# Fitting a two-helix minibinder to a bacterial GxxExxY protein

An arginine stands out from one helix of this bacterial GxxExxY protein, offering a positive charge at its tip and a long hydrocarbon stem beneath. Nearby lie a second arginine and loops carrying leucines and a phenylalanine. This is the site addressed by our 64-residue minibinder.

Target sequence: MCNNEDHDLSWRVIGLAIEVHRQLGPGLLERVYEECLCYELQQAGIPFLRQSRLPLRYKATELNCGFLIDLVIDNSLIVEIKSVDQILPVHEAQLLTHLRLSRIPLGLLMNFNTAVLKDGIRRRRV

Starting binder: MKKLTREEQIEAFEEALEDVNKMAKEYLEKYKNGEITEEEYENFLIGYDEESGQIKEFLKILRQ

In silico complex, binder last:
């Protein structure tokens, strides 16, 4: 179960994503949905980072071959945006890896290529 | 985001591997119970091999 604060943030973000999906409909490129969701987040005053890299440690340096996270919202929620026919298990496995590496315990996969956005959302907690 | 030490990254990748292995166990049970098709299970295994293999390779690098 999520605590009340995590539930409130994820619910707010899902609501903004539903608004984006209502305006645009399915079938567009991921970057279009990402841009629009970021606009909605900014208008709502919700802090976020885009395209966050999780570098791999190697000796005293970091390798630029790490993992890339679409959105880190309020340093407490990861959102990965998809526009695919179907969310695949590898997408969920990658989300879990991102949660572990970022130490952010809650994430959402959002597949905007759906008739109803809520059917395209997968939630994972670690 | 929090920057992790090498040791913290090792721990995070070990946890990620356990998560992916748990997912593999769940998918095997779904296949046995007829909840997913053979094709769906085979597609899962391809993704599982890719993700778990990447995690293991990064662990090997970190543990040097």
């Amino acid at each position: 179960m999520c605590n009340n604060e995590d539930h409130d943030l994820s619910w707010r973000v899902i609501g903004l994503a539903i608004e984006v999906h209502r305006q645009l409909g399915p079938g567009l490129l991921e970057r279009v949905y990402e841009e629009c969701l970021c606009y909605e987040l900014q208008q709502a005053g919700i802090p976020f980072l885009r395209q966050s890299r999780l570098p791999l440690r190697y000796k005293a340096t970091e390798l630029n071959c790490g993992f890339l996270i679409d959105l880190v919202i309020d340093n407490s929620l990861i959102v990965e945006i998809k526009s695919v026919d179907q969310i695949l298990p590898v997408h969920e496995a990658q989300l879990l890896t991102h949660l572990r590496l970022s130490r952010i315990p809650l994430g959402l996969l959002m597949n905007f290529n759906t008739a109803v956005l809520k059917d395209g959302i997968r939630r994972r907690r670690v | 985001m929090k920057k992790l030490t090498r040791e913290e990254q090792i721990e995070a990748f070990e946890e990620a591997l356990e998560d992916v292995n748990k997912m593999a166990k769940e998918y095997l049970e779904k296949y046995k119970n007829g909840e997913i098709t053979e094709e769906e299970y085979e597609n899962f295994l391809i993704g599982y091999d890719e993700e778990s293999g990447q995690i293991k390779e990064f662990l090997k690098i970190l543990r040097q």

All structures and binding outcomes here are computed, and none has been measured.

In the starting model, the binder's first helix runs along the target helix bearing that arginine, Arg100. Its second helix reaches the target's Leu56 and Phe67, while its N-terminal loop rests near the target's Ile104. A script chooses the swaps, always in the binder, and each step is compared with the best design so far.

## Step 1: Leu4Tyr, Arg6Leu, Gln9Glu and Tyr27His

Together, these swaps are predicted to weaken binding sharply. Beforehand, the binder's Leu4 lies against the target's Leu101 and Arg103, Arg6 grazes Arg57, Gln9 hydrogen-bonds to the backbone of Pro55 and Arg57, and Tyr27 rests on Pro89. The variant has no reliable placement on the target, so no single swap can be blamed.

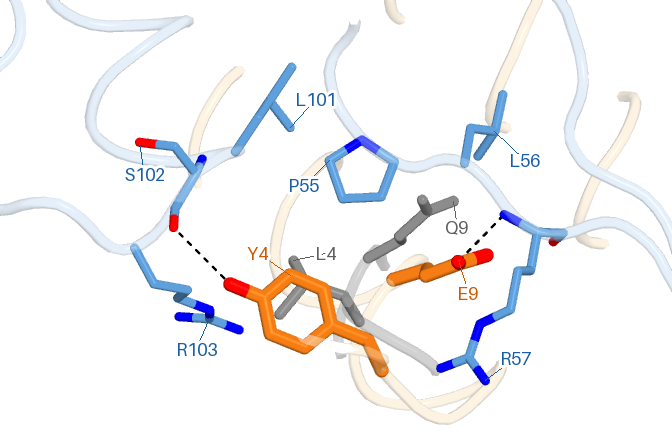
Gln9Glu and Leu4Tyr near the target's Pro55, Arg57, Leu101 and Arg103, with old side chains gray, new ones orange and target residues blue. Dashes in these pictures mark polar contacts in a single prediction; only those that persist from model to model count as bonds in the text.

## Step 2: Lys3Ile, Leu4Met, Ala12Asn and Met23Ile

This variant is far less likely to bind, by the model, and its position on the target is uncertain. The binder's original Ala12 sits against the target's Arg100 and Leu101, and Met23 covers Pro89 and Ala93. A larger, polar asparagine may fit poorly beside the leucine, though the other swaps could also contribute.

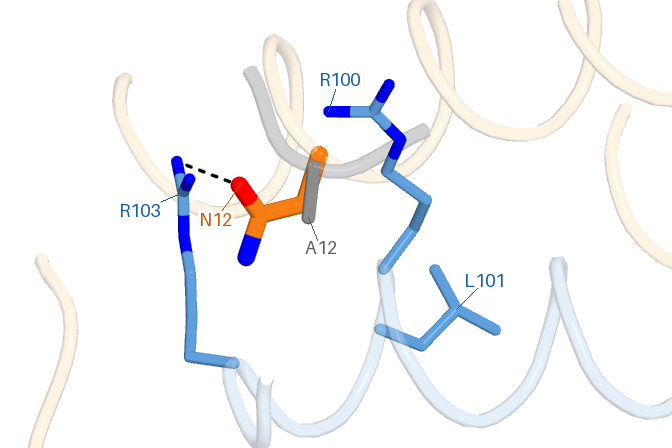
Ala12Asn beside the target's Arg100, Leu101 and Arg103.

## Step 3: Met23Leu

Met23Leu is predicted to impair binding. Where methionine settles onto the target's Pro89 and Ala93, leucine only skims them. Both side chains are hydrophobic, so shape is the likelier explanation. The starting design stays.

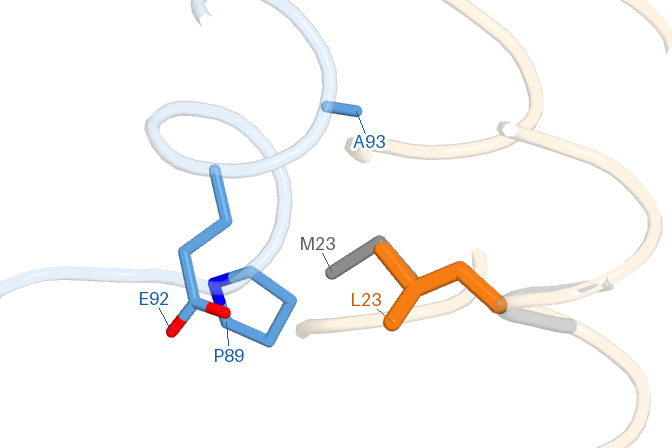
Met23Leu facing the target's Pro89, Glu92 and Ala93.

## Step 4: Met1His, Ala12Ser, Asp19His and Glu51Pro

The combination is predicted to be strongly deleterious, and the model finds no dependable complex. It replaces the binder's Met1, which lies on the target's Leu54, Val72 and Ile104, and removes the acid that pairs position 19 with the target's Arg100. Proline, lacking a backbone NH, may also disrupt the binder's second helix. These effects cannot be separated here.

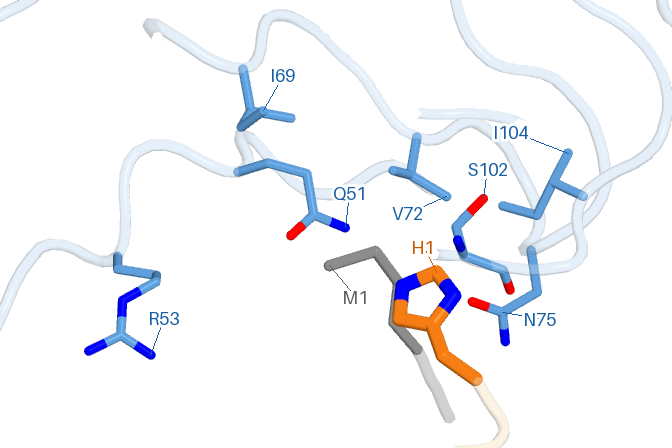
Met1His near the target's Val72, Asn75 and Ile104.

## Step 5: Gln9Glu

On its own, Gln9Glu is predicted to weaken binding. Glutamate still lies along the target's Leu56 and Arg57 and bonds to the Arg57 backbone, but the hydrogen bond to Pro55 disappears. A plausible reason is that glutamine's amide can donate a hydrogen bond, while a carboxylate only accepts. No salt bridge to Arg57 forms in compensation.

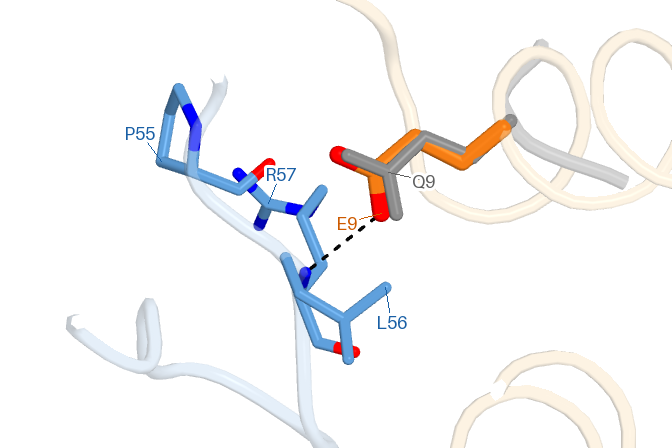
Gln9Glu alongside the target's Pro55, Leu56 and Arg57.

## Step 6: Ala12Tyr

By the score, Ala12Tyr is far inferior. Alanine's methyl group tucks against the target's Arg100 and Leu101, whereas the tyrosine variant cannot be placed with confidence. The space probably cannot hold an aromatic ring.

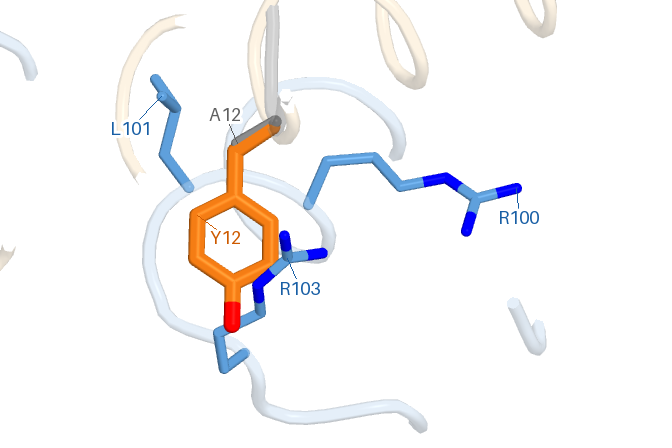
Ala12Tyr, with the variant laid onto the earlier pose, by the target's Arg100, Leu101 and Arg103.

## Step 7: Leu4Ile, Ala12Leu, Asp19Phe and Glu51Trp

These swaps are predicted to impair binding. The binder's Trp51 adds contact with the target's Phe67 but loses the hydrogen bond to Thr97. Phe19 trades the Arg100 salt bridge for packing on Ala93, Ile4 no longer reaches Arg103, and the binder's Met1 leaves its hydrophobic patch. Leu12 keeps alanine's partners, so some extra bulk can fit there. Overall, the added hydrophobic surface apparently fails to repay the losses, and the starting design remains the best so far.

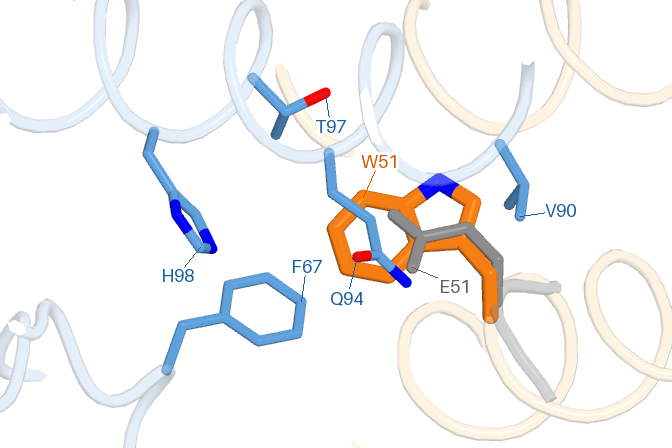
Glu51Trp, with the old binder laid onto the new pose, near the target's Phe67, Gln94 and Thr97.

## Step 8: Glu51Gln

Glu51Gln is predicted to strengthen binding and gives the best design so far. Like glutamate, glutamine leans on the target's Gln94 and hydrogen-bonds to Thr97, so the contacts do not explain the gain. Perhaps a neutral amide is cheaper to shield from water than an acid with no salt bridge to the target.

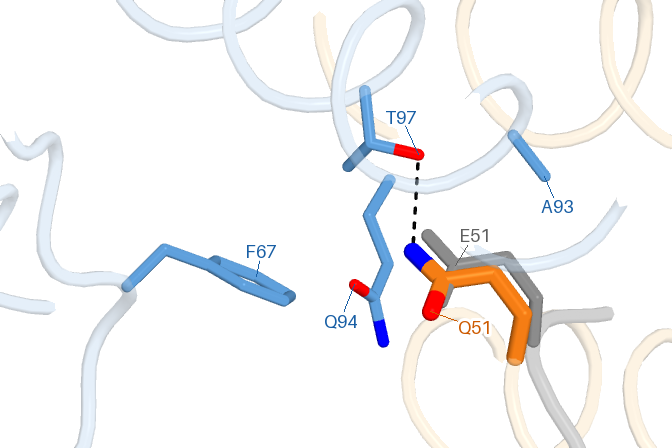
Glu51Gln among the target's Phe67, Gln94 and Thr97.

## Step 9: Met1Ser

With Met1Ser, the design is less likely to bind, by the model. Methionine nestles against the target's Leu54, Val72 and Ile104, and its backbone bonds to Asn75. Serine makes no lasting contact, suggesting that a long hydrophobic side chain holds this end of the binder in place.

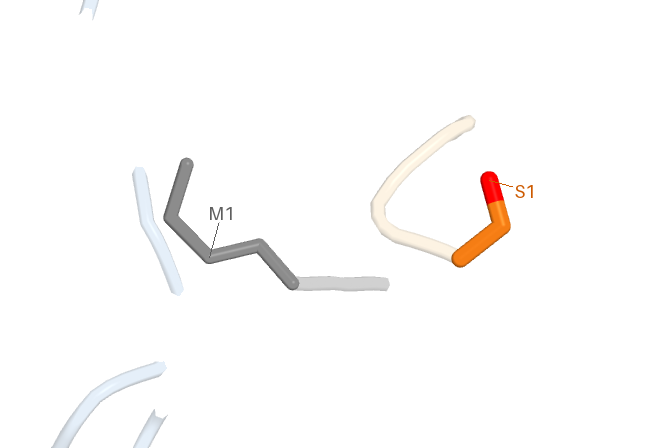
Met1Ser, with the old binder laid onto the new pose and no target residue close enough to draw.

## Step 10: Phe13Tyr

Phe13Tyr is predicted to improve binding and joins Gln51 in the best design so far. Phenylalanine packs against the target's Leu56, Phe67 and Leu101. Tyrosine keeps only the Leu101 contact but adds a hydrogen bond to the Pro55 backbone, presumably through its hydroxyl. The binder's Gln9 gives up its own bond to Pro55 and finds the target's Glu62. This rearranged polar network may account for the gain.

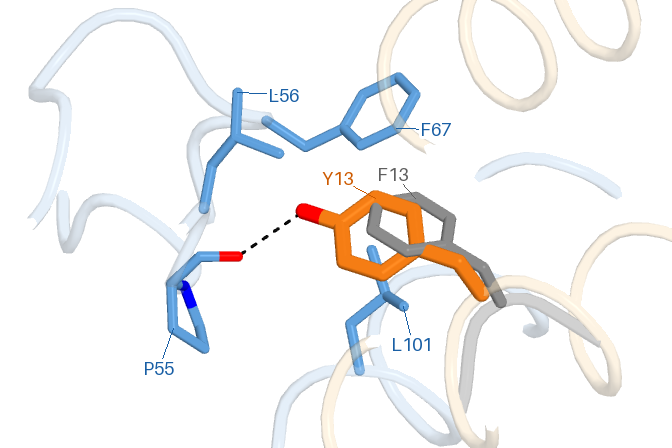
Phe13Tyr amid the target's Pro55, Leu56, Phe67 and Leu101.

## Step 11: Gly47Ala

Adding this methyl group is predicted to weaken binding greatly. Glycine and alanine both merely brush the target's Val90, so local contacts offer little explanation. Farther off, the binder's Ala16 and Asp19 lose their packing on the target's Arg100, and Met1 loses its bond to Asn75. The methyl may nudge the whole binder out of position.

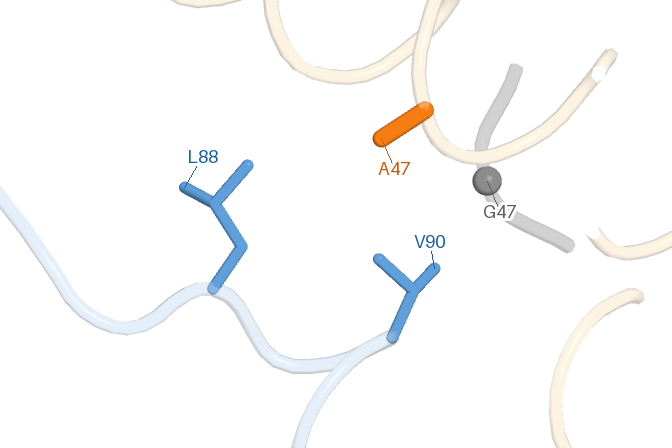
Gly47Ala near the target's Leu88 and Val90.

## Step 12: Ile36Val

Ile36Val is predicted to be neutral and is not kept. The position lies in the loop between the binder's helices, where neither side chain makes steady contact with the target.

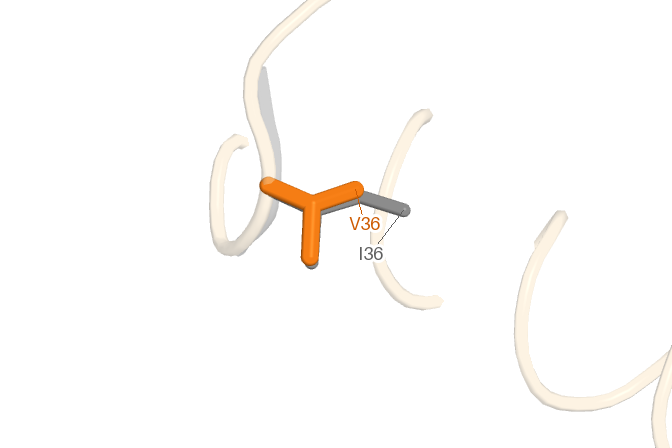
Ile36Val, with no target residue close enough to draw.

## Step 13: Glu11Lys, Asp19Ser, Tyr27Asn and Leu62Gln

This set is far inferior by the score, with no trustworthy binding arrangement. It puts a positive charge near the target's Arg103 and removes the acid facing Arg100. Polar amides also replace the binder's Tyr27, which rests on the target's Pro89, and its Leu62, which lies on Leu56 and Arg57. Any of these could contribute.

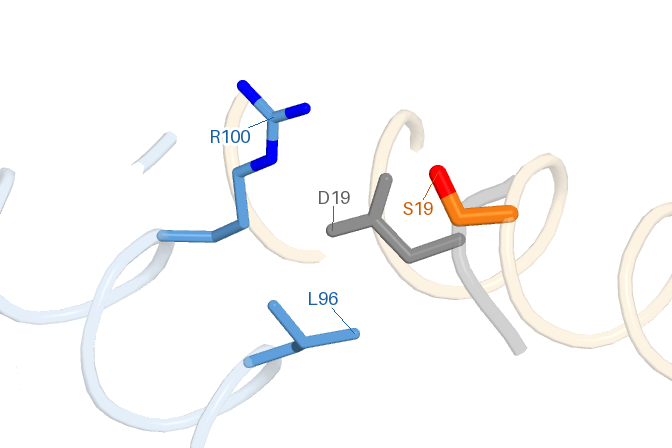
Asp19Ser, with the variant laid onto the earlier pose, by the target's Leu96 and Arg100.

## Step 14: Glu15Arg

Glu15Arg is predicted to be severely deleterious. Glutamate forms salt bridges with the target's Arg100 and Arg103. Arginine still touches Arg100, but forfeits both bridges and brings like charges together. The binder's Ala16 and Asp19 also lose their packing on Arg100. Lost attraction and new repulsion probably act together.

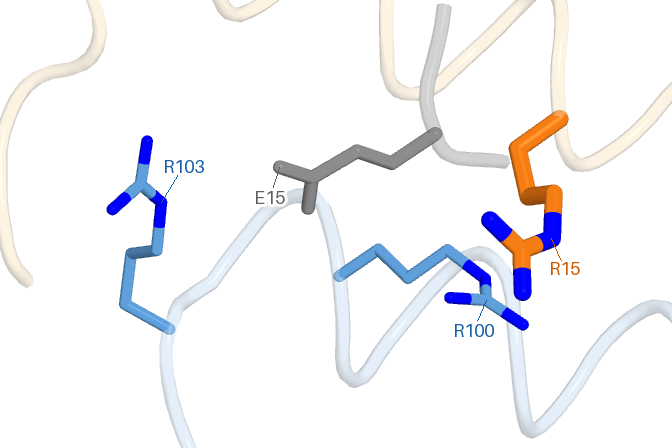
Glu15Arg opposite the target's Arg100 and Arg103.

## Step 15: Phe58Lys

The model makes Phe58Lys much less likely to bind. The phenylalanine ring spans the target's Leu56, Gly66 and Phe67, while lysine touches only Leu56. A narrow, charged side chain seems a poor cover for this nonpolar surface, and a new salt bridge from the binder's Lys3 to the target's Glu62 does not rescue it.

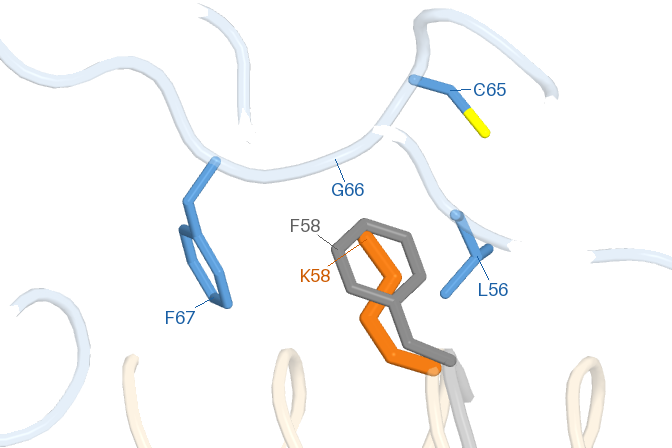
Phe58Lys against the target's Leu56, Cys65, Gly66 and Phe67.

## Step 16: Tyr27Phe

Tyr27Phe leaves predicted binding about the same and is not adopted. Either ring rests on the target's Pro89, which suggests that the hydroxyl contributes little here.

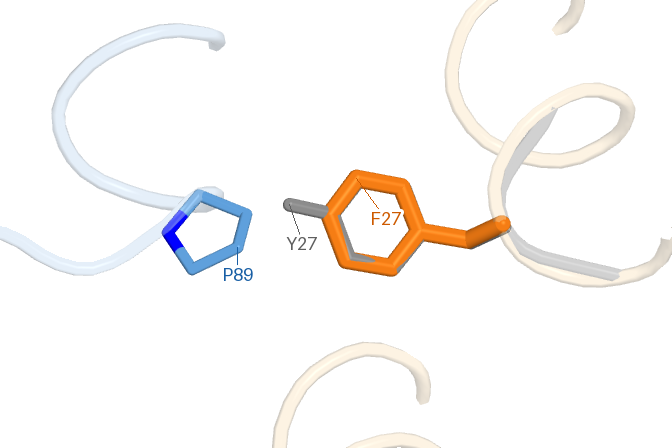
Tyr27Phe beside the target's Pro89.

## Step 17: Met23Ile, Tyr27Met, Lys30Glu and Gln54Lys

The group is predicted to be beneficial, and all four swaps enter the best design so far. The binder's Ile23 keeps the target's Glu92 and Ala93 but releases Pro89, which Met27 still covers. Lys54 lies on the target's Phe67 as glutamine did, and position 30 stays clear of the interface. Elsewhere, the binder's Asp19 gains contact with Leu96 and its Phe58 with Cys65. The fit may be better overall, but no one swap can take the credit, and Met23Ile also appeared in step 2.

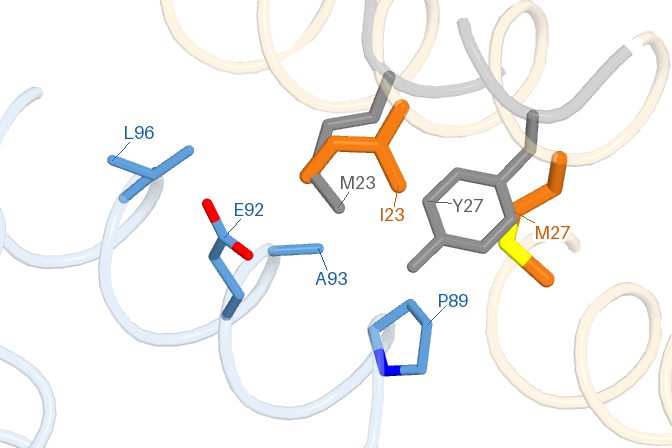
Met23Ile and Tyr27Met facing the target's Pro89, Glu92, Ala93 and Leu96.

## Step 18: Gln9His

Gln9His is predicted to impair binding heavily. Glutamine stretches along the target's Pro55, Leu56 and Arg57 and bonds to the Arg57 backbone. Histidine loses that bond and makes only glancing contact. Taken with Gln9Glu, this suggests that the site favors both glutamine's flexible reach and its neutral amide.

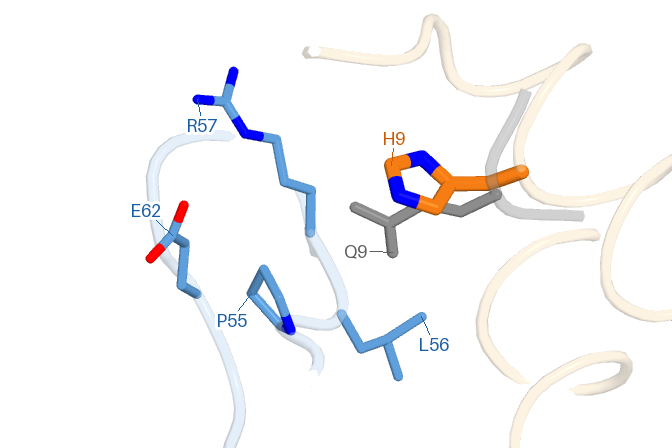
Gln9His near the target's Pro55, Leu56, Arg57 and Glu62.

## The resulting design

The overall best is the step 17 design, carrying Phe13Tyr, Met23Ile, Tyr27Met, Lys30Glu, Glu51Gln and Gln54Lys. It is far superior to the start by the score, and its interface is modelled with confidence.

Final binder: MKKLTREEQIEAYEEALEDVNKIAKEMLEEYKNGEITEEEYENFLIGYDEQSGKIKEFLKILRQ

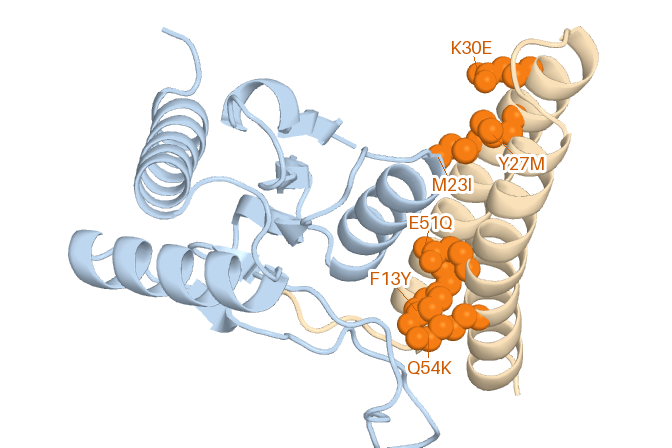
The final complex, with the target pale blue, the binder pale orange and side chains that differ from the start as orange spheres.

## What this target wants

The predictions favor acids facing the target's Arg100 and Arg103. The binder's Glu15 is the clearest case. Asp19 also pairs with Arg100, although it was only ever changed alongside other residues.

They favor neutral hydrogen-bonding side chains at three binder positions: Gln9 for the target's Arg57 backbone, Tyr13 for the Pro55 backbone, and Gln51 for Thr97. Hydrophobic coverage comes from the binder's Phe58, on the target's Leu56 and Phe67, and from Met1, on Val72 and Ile104. Around the target's Pro89 and Ala93, binder positions 23 and 27 accept more than one nonpolar pairing, though leucine at 23 is predicted to fit less well than methionine.

Finally, the predictions favor keeping the binder's Ala12 and Gly47 small. They argue against an aromatic ring at 12, even a methyl at 47, positive charge at 15 or 58, and glutamate or histidine at 9.